Biochemist: The target is a bacteriophage Gp15 family protein from Bacillota, possibly one domain of it, and the binder is a nanobody.
Target sequence: MYNFLLDSLPDEYEGYLIRTDYRVGIQISQALEDEELTPQERLAVAFSLLYGEGAPPVQTAYRGLTWFLNAGNPPEEEGEPGGAGQEETGIRFFSFDYDATRLYSGFRRMYHIDLDKTPMHWFRFLALLGDLGECAFTQVVHYRTADLSKMDKETRRTYQRMRHKYALPQPESEESKAFMEKLLTPSSDDHSVGT
Starting nanobody: QVQLVESGGGLVQAGGSLRLSCAASRSFFWINSMGWYRQAPGKQRELVADISRSGSTIYADSVKGRFTIARDNAKNTAYLQMNSLKPEDTAVYYCNAQVLGWWSRQLWGQGTQVTVSS

Predicted structure:
């Protein structure tokens, strides 16, 4: 975890220079979700975006990509046997494509930041994204993710309609979904990276 | 690295009070909801209380008026104030959070024993 008050944000991974502007991070995210690309093509594009022409060997490049997408946080610890569980639902709740205008206006309104004109390190962008208050973007996220079983009948009907209206495209293949889940939930088994 | 850290359980006399807390050890984009479920021996796990990011709350009928849930979004922490405790409140209390990172996830705490003696 970087202390944004004390630490310089990183511009390299294990000695390899990286491109850190938030728009590069957005482009990487879009490439990794591109259903017209194979998983191998998605990684190749992501490495080119992140490292430019100076990409490290594939195993290092993959670790750096995972690290970069997780805002410089270490990989999650391997799940403890019999410990507190995570249940991965795999529900995609936002898209830099479909929510672009809402994200732009959210940053404009909440932070007075014009994203079109403001260079920003990807880690800083993710921190601000996660701190967005109530705005059009976070309301759409709430429609997509709220637990309908906890609502009264009238509210549930409204949310069902809005969830349909703001639905995101589903991944077309289980291979594509599994690829993204593996990339974004790194394993402590470093030699079993599924590239 | 994402864990729910629970605290605050224990043994208390009927009519007493306890306060549970649950903190996410690391923040994702945001924590959409936080809450508690409880499970008594031989019973199904049941919702106790839930609070959304916007502060909307839900309580089980059996705890309304006695329990209060609150959250501190800056600390990614929820609190359950349990007043007027009864022996039937005895259970393991599990913190639950819906976490929105790249994907939505449900996280569960390890559980905190609450025992109310008569």
């Amino acid at each position: 975890m970087y202390n944004f008050l004390l630490d310089s944000l990183p511009d390299e991974y294990e000695g390899y220079l990286i491109r850190t502007d938030y728009r590069v991070g957005i482009q990487i995210s879009q490439a990794l979700e591109d259903e017209e690309l194979t998983p191998q093509e998605r990684l190749a594009v992501a490495f080119s975006l992140l490292y430019g022409e100076g990409a490290p060997p594939v195993q290092t490049a993959y670790r750096g990509l995972t690290w970069f997408l997780n805002a410089g946080n270490p990989p999650e610890e391997e799940g403890e046997p019999g410990g507190a569980g995570q249940e991965e639902t795999g529900i995609r709740f936002f898209s830099f494509d479909y929510d672009a205008t809402r994200l732009y206006s959210g940053f404009r309104r909440m932070y007075h930041i014009d994203l079109d004109k403001t260079p920003m390190h990807w880690f800083r962008f993710l921190a601000l994204l996660g701190d967005l208050g109530e705005c059009a973007f976070t309301q759409v996220v709430h429609y997509r993710t709220a637990d309908l079983s906890k609502m009264d009948k009238e509210t549930r009907r409204t949310y069902q309609r809005m969830r349909h209206k703001y639905a995101l495209p589903q991944p077309e293949s289980e291979e594509s979904k599994a690829f993204m889940e593996k990339l974004l939930t790194p394993s402590s088994d470093d030699h079993s990276v599924g590239t | 690295q994402v864990q729910l850290v629970e605290s605050g359980g224990g043994l208390v006399q009927a009519g007493g009070s306890l306060r549970l807390s649950c903190a996410a050890s690391r923040s994702f984009f945001w924590i959409n909801s936080m809450g508690w479920y409880r499970q008594a021996p031989g019973k199904q796990r049941e919702l106790v209380a839930d609070i959304s990011r916007s502060g909307s709350t839900i309580y089980a009928d059996s705890v309304k008026g006695r329990f209060t849930i609150a959250r501190d979004n800056a600390k990614n922490t929820a609190y359950l104030q349990m007043n007027s405790l009864k022996p039937e409140d005895t259970a393991v209390y599990y913190c639950n959070a819906q976490v929105l990172g790249w994907w939505s996830r449900q996280l569960w705490g390890q559980g905190t024993q609450v025992t109310v003696s008569s």
Nothing here has been measured in a lab: the structures and every effect on binding are a model's predictions. Take glutamine 106 to asparagine in the starting design. Is this variant going to bind the target worse?

Structural biologist: No, better, by prediction, so it becomes the best design so far. Position 106 is in CDR3, and the new Asn106 lies near the target's Glu88 with only light contact. The model gives no trustworthy pose for the starting design, so there are no earlier contacts to compare, and the gain stays unexplained.

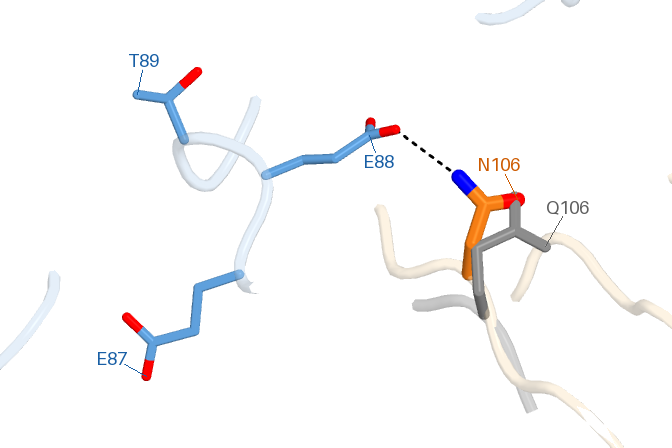
Glutamine 106 to asparagine in close-up, with the old side chain in gray, the new one in orange and the target's Glu87, Glu88 and Thr89 in blue. The close-ups each come from a single predicted structure, whose polar contacts are dashed; the discussion ignores those that don't recur across predictions.

Biochemist: Now glycine 101 to proline, also in CDR3. Is binding gained or reduced?

Structural biologist: Reduced, and the predicted drop is large, so the substitution is dropped. In the best design so far, Gly101 makes slight contact with the target's Phe93 and Phe94. With Pro101 the model no longer settles on a reliable pose. A likely reason is that proline's ring stiffens the backbone where glycine left it flexible, so the loop may not reach its binding shape.

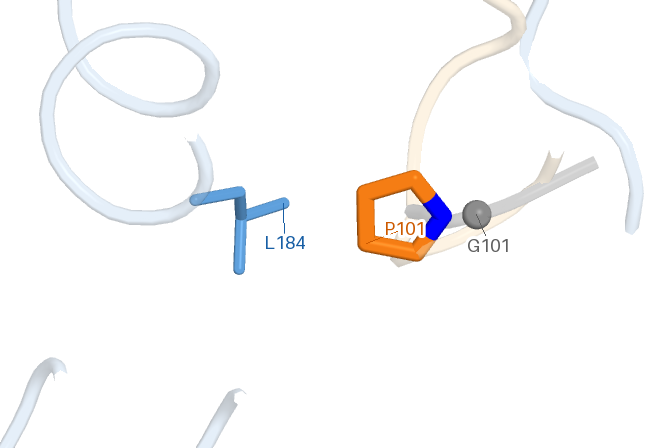
Glycine 101 to proline, with the target's Leu184.

Biochemist: Three substitutions together: arginine 26 to valine and phenylalanine 28 to histidine in CDR1, and glycine 101 to isoleucine in CDR3. Identify their impact on the binding strength of this binder.

Structural biologist: Predicted binding strength decreases, by a wide margin, and the best design so far stands. Before the change, Arg26 and Phe28 have no lasting contact with the target, while Gly101 lightly touches Phe93 and Phe94. Afterwards there is no dependable pose to read. Isoleucine's bulk at 101 may be part of the problem, since proline fails there too, but nothing here separates the three.

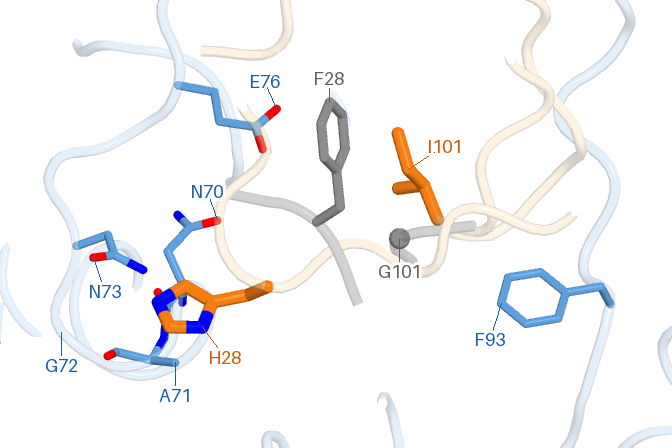
Phenylalanine 28 to histidine and glycine 101 to isoleucine, with the variant laid onto the earlier design's pose near the target's Asn70, Ala71, Gly72, Asn73, Glu76 and Phe93.

Biochemist: Next, glutamine 98 to asparagine, at the start of CDR3. Would one anticipate this variant to bind the target less well than the best design so far?

Structural biologist: No, comparable binding is anticipated, and the earlier design is kept. The side chain of Gln98 hydrogen-bonds to the backbone of the target's Thr145. Asn98 is one carbon shorter and only grazes that residue. Elsewhere, Phe29 and Ser104 gain contact with the target's Phe93, and Ser104 also with Ile91, while Trp102 loses Leu69 and Trp103 loses Leu184. These shifts may roughly cancel.

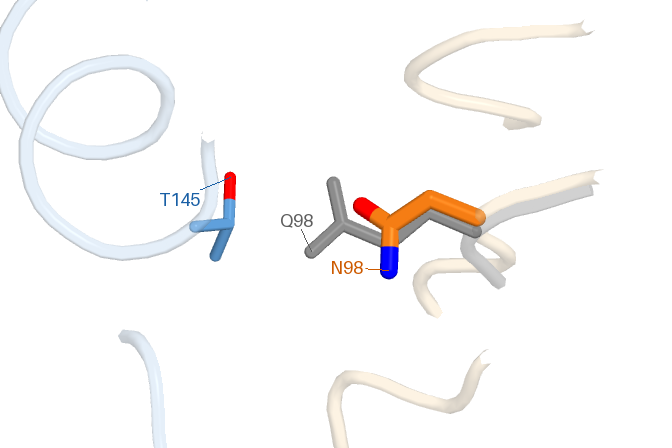
Glutamine 98 to asparagine beside the target's Thr145.

Biochemist: Serine 33 to arginine, in CDR1. Would that hurt how this binder sticks to the target?

Structural biologist: Yes, it's predicted to hurt, and badly, so Ser33 stays. Ser33 itself has no steady contact with the target, yet with Arg33 the model finds no pose it can trust. The plainest inference is size and charge: a small side chain gives way to a long, positively charged one that may not fit there.

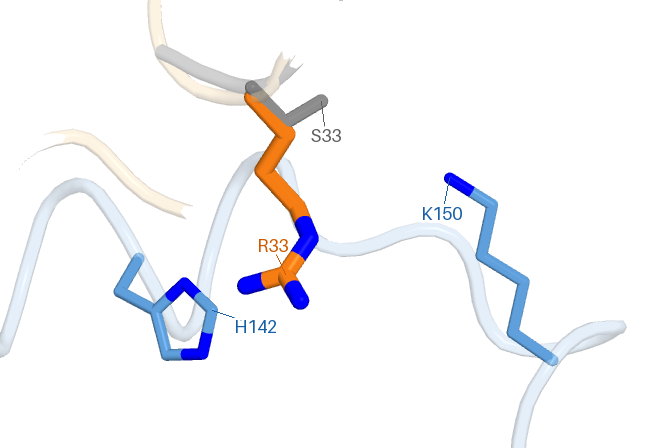
Serine 33 to arginine, with the variant laid onto the earlier design's pose near the target's His142 and Lys150.

Biochemist: One position back in CDR1, asparagine 32 to glutamate. Is this variant going to bind the target worse?

Structural biologist: No, better, and the predicted gain is large. It is the new best design so far. Asn32 hydrogen-bonds to the target's Thr145, whereas Glu32 hydrogen-bonds to His142. A negative side chain plausibly suits a histidine, which can carry positive charge. Other contacts appear as well: Phe29 and Ser104 now pack against Phe93, and Trp30 against Thr138.

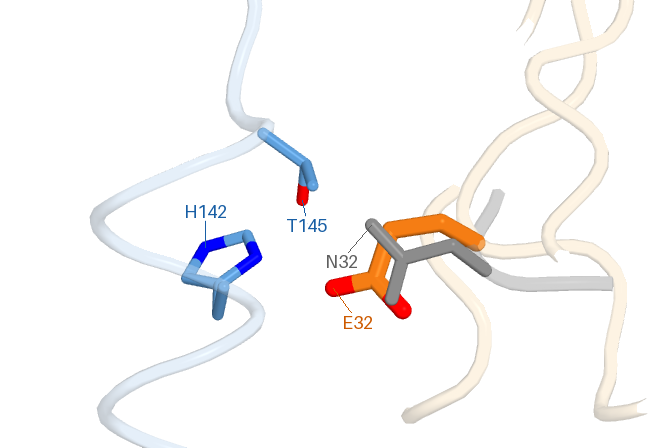
Asparagine 32 to glutamate, with the target's His142 and Thr145.

Biochemist: With Glu32 in place, consider serine 104 to threonine in CDR3. Is binding gained or reduced?

Structural biologist: Reduced, according to the model, so Ser104 is retained. That is not obvious from the position itself. Ser104 pairs backbone to backbone with the target's Ile91 and packs on Phe93. Thr104 keeps both, extends the pairing to Gly90, adds a side-chain hydrogen bond to the backbone of Ile91 and touches Thr145. But Trp103 and Arg105 both lose their packing on Gly90. Those losses may matter, though the contacts don't settle it.

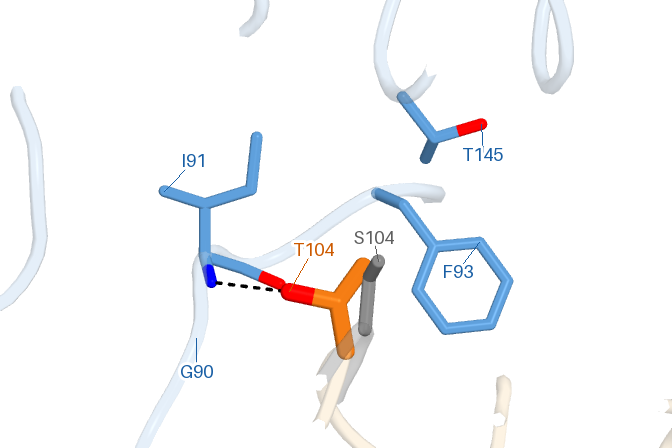
Serine 104 to threonine, with the target's Gly90, Ile91, Phe93 and Thr145.

Biochemist: Now the same threonine with changes on both sides: tryptophan 103 to tyrosine, serine 104 to threonine and arginine 105 to lysine. Identify the impact on binding strength.

Structural biologist: Predicted binding strength increases, and this triple variant becomes the best design so far. Tyr103 keeps the hydrogen bond to the target's Glu172 and still packs on Ile91, Arg92, Lys177, Met180 and Leu184. Lys105 keeps the salt bridge with Glu87 but gives up the one with Glu181. Thr104 makes much the same contacts as it does alone. Since threonine alone is predicted to weaken binding, its neighbors probably make the difference, but whether tyrosine, lysine or the combination does so is unresolved.

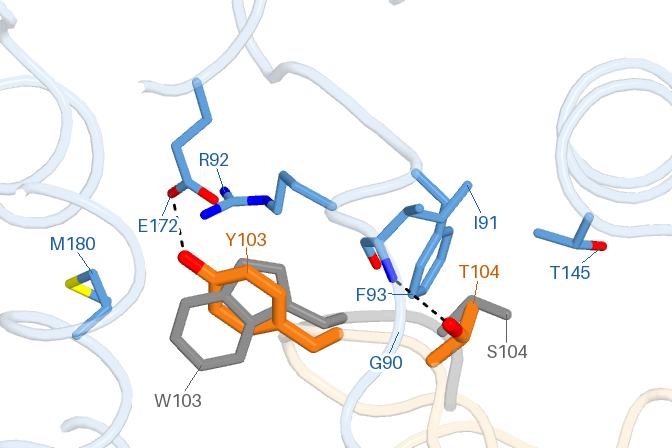
Tryptophan 103 to tyrosine and serine 104 to threonine, with the target's Gly90, Ile91, Arg92, Phe93, Thr145, Glu172 and Met180.

Biochemist: Building on that: aspartate 50 to glutamate and arginine 53 to asparagine in CDR2, with tryptophan 102 to methionine in CDR3. Is this variant predicted to bind the target less well than the best design so far?

Structural biologist: Yes, the predicted binding is much weaker, and the set is rejected. Glu50 keeps the salt bridge with the target's Lys150, and Asn53 still hydrogen-bonds to backbone, at Gly130 and Gly133 instead of Leu132. Position 102 changes most. Trp102 packs among Ser29, Phe94, Phe96, Trp122, Leu126 and Leu184, and its side chain bonds to the backbone of Leu69. Met102 merely grazes Thr89 and Gly90, and the whole pose moves. Losing that broad aromatic ring is the likeliest cause, though the three changes came together.

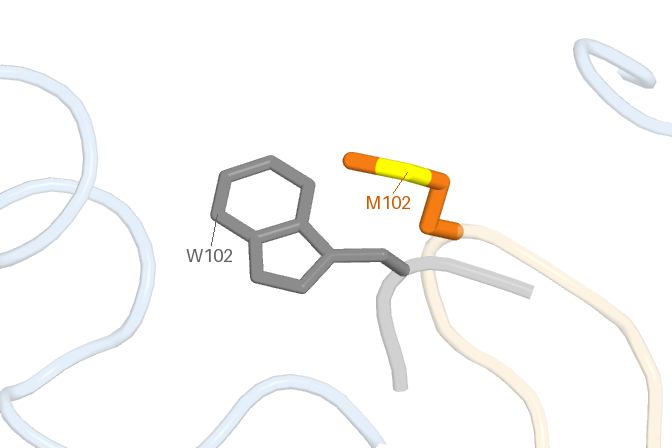
Tryptophan 102 to methionine, with the old binder laid onto the new pose and no target residue close enough to be drawn.

Biochemist: Arginine 26 to histidine, at the edge of CDR1. Would that hurt how this binder sticks to the target?

Structural biologist: No, likely no real effect in the model's view, and Arg26 is kept. Arg26 lightly touches the target's Met1 and Asn73, and His26 lightly touches Glu76. One faint contact replaces another, which fits a position that contributes little.

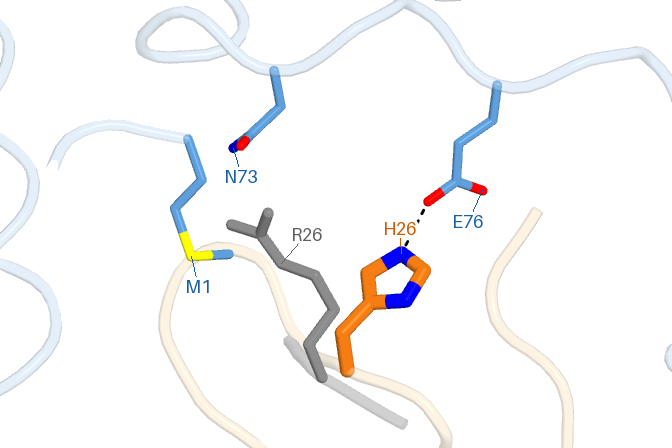
Arginine 26 to histidine, with the target's Met1, Asn73 and Glu76.

Biochemist: Phenylalanine 28 to alanine, in the same loop. Is this variant going to bind the target worse?

Structural biologist: Yes, far worse by prediction, so Phe28 remains. Phe28 packs on the target's Asn70 and Ala71, while Ala28 reaches nothing steadily. Being a single substitution, this one isolates the position: the lost aromatic bulk probably matters. The effect also spreads, as Phe29 loses Gly130, Glu32 no longer packs on His142, and Trp102 trades Leu126 for Leu69.

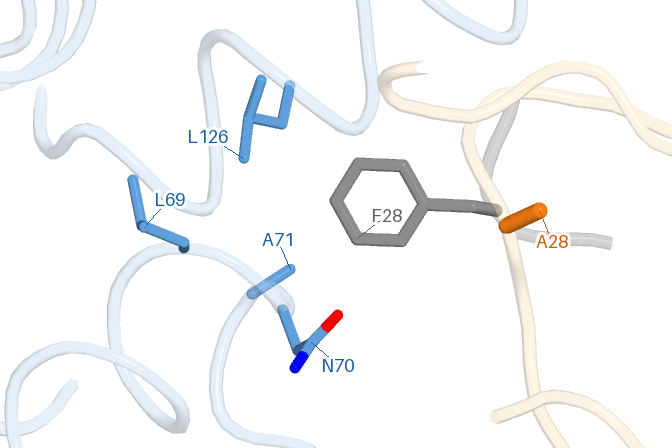
Phenylalanine 28 to alanine, with the target's Leu69, Asn70, Ala71 and Leu126.

Biochemist: Three in CDR3: threonine 104 to asparagine, asparagine 106 to arginine and leucine 107 to histidine. Is binding gained or reduced?

Structural biologist: Reduced, with a large predicted loss, and none of the three is carried forward. Asn104 still pairs with the backbone of the target's Ile91 but loses the pairing with Gly90, the side-chain hydrogen bond and the packing on Ile91 and Phe93. Arg106 keeps the backbone bond to Glu88 and gains a salt bridge with Asp147, yet sits near the like-charged Lys150. His107 still packs on Glu87. The weaker hold at 104 and the repulsion at 106 are both plausible causes, and they can't be told apart.

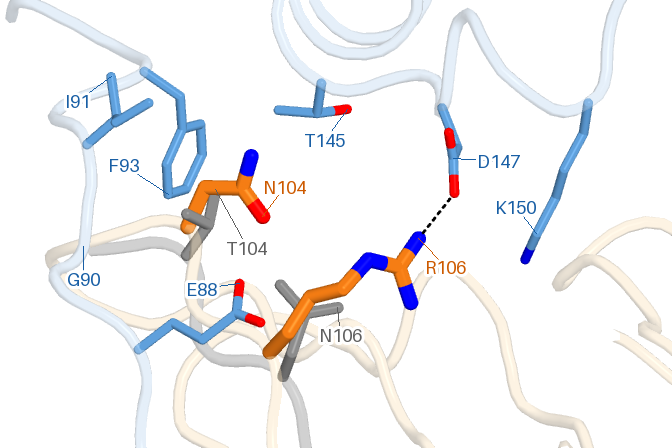
Threonine 104 to asparagine and asparagine 106 to arginine, with the target's Glu88, Gly90, Ile91, Phe93, Thr145, Asp147 and Lys150.

Biochemist: Isoleucine 58 to lysine, in CDR2. Identify the impact on binding strength.

Structural biologist: Predicted binding strength decreases, so Ile58 stays. Both side chains pack on the target's Lys150, but Lys58 sets one positive charge against another, which is the probable fault. Nearby, the binder's Leu47 also loses its contact with Lys150.

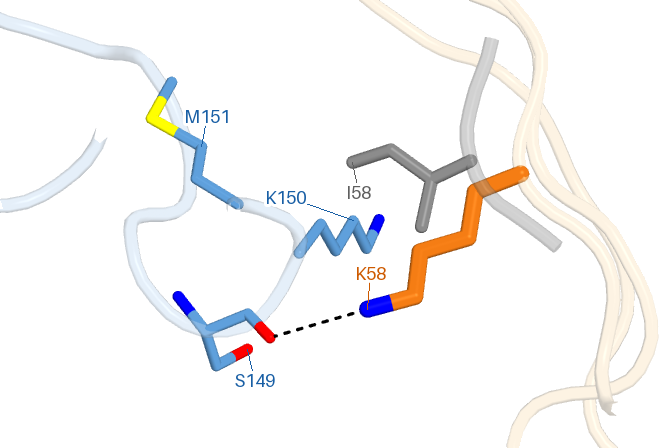
Isoleucine 58 to lysine, with the target's Ser149, Lys150 and Met151.

Biochemist: Phenylalanine 28 to arginine, aspartate 50 to arginine and leucine 107 to tyrosine. Does the model expect poorer binding here than from the best design so far?

Structural biologist: Yes, the predicted binding is far poorer, and the design is discarded. Phe28 packs on the target's Asn70 and Ala71, Asp50 forms a salt bridge with Lys150, and Leu107 packs on Glu87. The variant has no pose firm enough to interpret. Arg50 would face Lys150 with the wrong charge, a likely contributor, but the shares of the three can't be divided.

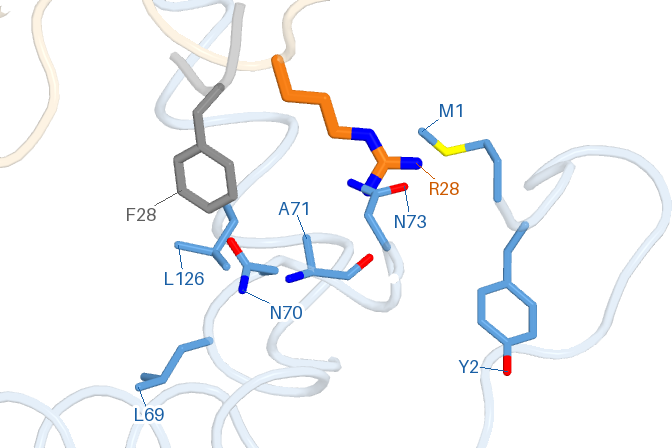
Phenylalanine 28 to arginine, with the variant laid onto the earlier design's pose near the target's Met1, Tyr2, Leu69, Asn70, Ala71, Asn73 and Leu126.

Biochemist: Serine 54 to histidine in CDR2, with tryptophan 102 to glutamate and threonine 104 to serine in CDR3. Would these hurt how the binder sticks to the target?

Structural biologist: Yes, they're predicted to hurt severely, so the best design so far is unchanged. His54 actually gains a good deal, packing on the target's Glu134, Cys135, Thr138 and Gln139 and hydrogen-bonding to the last three. Yet Glu102 only skims Thr89 and Gly90, Ser104 loses its backbone pairing, and the pose shifts. A charged side chain is a poor match for the mostly greasy surroundings of Trp102, which may outweigh the gains at 54, though the changes aren't separated.

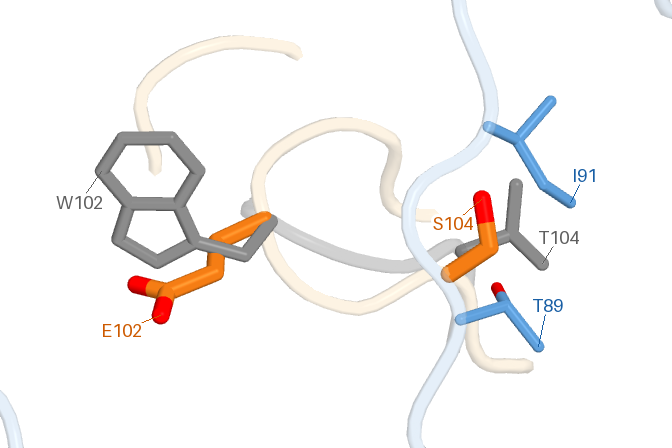
Tryptophan 102 to glutamate and threonine 104 to serine, with the old binder laid onto the new pose near the target's Thr89 and Ile91.

Biochemist: Phenylalanine 28 to asparagine, glutamate 32 to histidine and tyrosine 103 to glutamine. Is this variant going to bind the target worse?

Structural biologist: Yes, much worse, the model predicts, and all three are turned down. They replace Phe28 on the target's Asn70 and Ala71, Glu32 bonded to His142, and Tyr103, which packs widely and bonds to Glu172. No credible pose remains. Two aromatic rings and a negative charge go at once, a reasonable explanation for the combined loss but not for any single share.

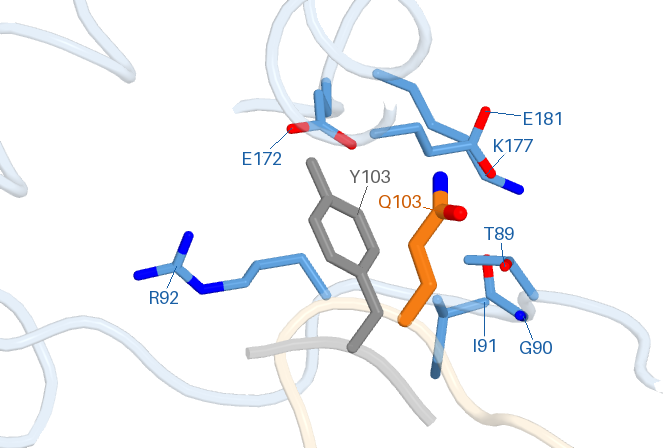
Tyrosine 103 to glutamine, with the variant laid onto the earlier design's pose near the target's Thr89, Gly90, Ile91, Arg92, Glu172, Lys177 and Glu181.

Biochemist: Leucine 100 to valine, in CDR3. Is binding gained or reduced?

Structural biologist: Reduced, and heavily, in the prediction, so Leu100 is kept. Both side chains pack on the target's Phe93, so the local contact doesn't explain the size of the drop. Contacts vanish elsewhere: Phe28 with Ala71, Trp30 with Thr138, and Trp102 with Leu126. Valine's shorter side chain may unsettle the binder's fit, but that is only a guess.

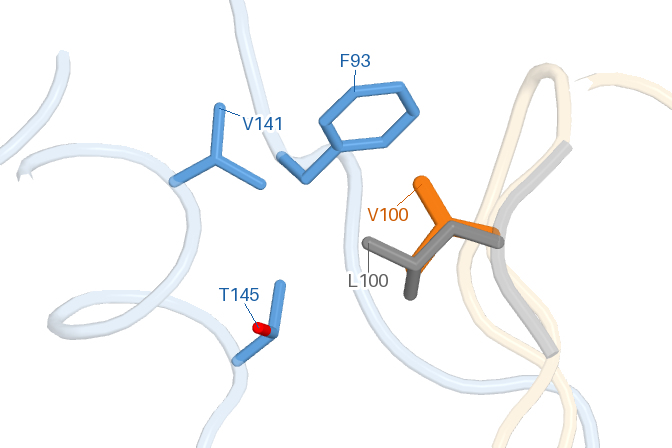
Leucine 100 to valine, with the target's Phe93, Val141 and Thr145.

Biochemist: Back to position 98, this time glutamine to serine. Identify the impact on binding strength.

Structural biologist: Binding strength is predicted to be essentially unaffected, and Gln98 is retained. Its hydrogen bond to the backbone of the target's Thr145 disappears, because Ser98 is too short to keep steady contact. Lys105 gains a salt bridge with Glu76, while Trp102 loses Ser29. As with asparagine, the bond at 98 seems dispensable.

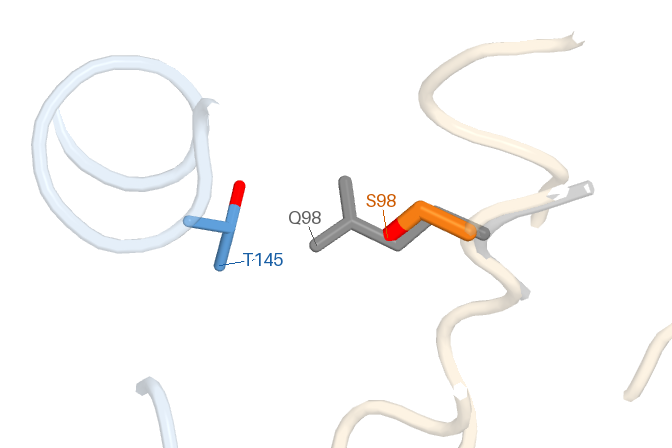
Glutamine 98 to serine beside the target's Thr145.

Biochemist: Which design stands at the end, then?

Structural biologist: The one with Glu32, Tyr103, Thr104, Lys105 and Asn106, predicted to bind far better than the starting design.
Final nanobody: QVQLVESGGGLVQAGGSLRLSCAASRSFFWIESMGWYRQAPGKQRELVADISRSGSTIYADSVKGRFTIARDNAKNTAYLQMNSLKPEDTAVYYCNAQVLGWYTKNLWGQGTQVTVSS

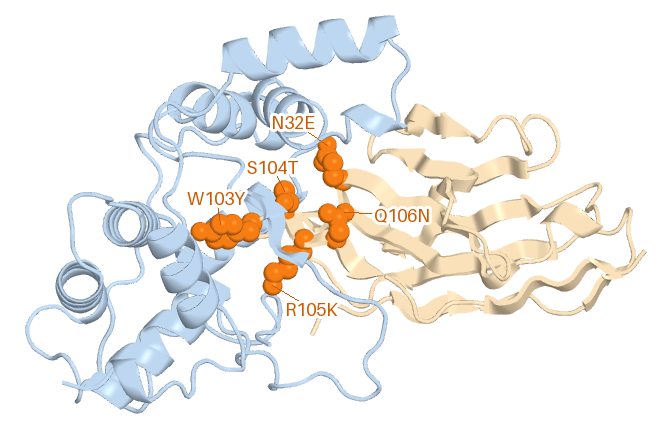
The whole final complex, with the target in pale blue, the binder in pale orange and the side chains that differ from the start as orange spheres.

Biochemist: So what does this target want from a binder?

Structural biologist: The predictions favor aromatic side chains at the core. Phe28 belongs against Asn70 and Ala71, and alanine alone is costly there. Trp102 fills the greasy site around Phe94, Phe96, Trp122 and Leu126; methionine and glutamate both fare badly, though always in company. Tyr103 covers Ile91, Met180 and Leu184 while bonding to Glu172.

Around that core, charge should be complementary. Glu32 suits His142, Lys105 suits Glu87, and an acid at 50 suits Lys150. Avoid adding positive charge near Lys150: lysine at 58 weakens predicted binding by itself, and arginine at 50 or 106 appears only in losing combinations.

Along the target's strand, position 104 should keep its backbone pairing with Gly90 and Ile91. Threonine is favored there only alongside Tyr103 and Lys105.

Some positions need care despite modest contacts. Keep Gly101 rather than proline, keep Ser33 small, and keep Leu100, even though the reason for that one is unclear. Positions 26 and 98 look tolerant: histidine at 26, and asparagine or serine at 98, change little in the model.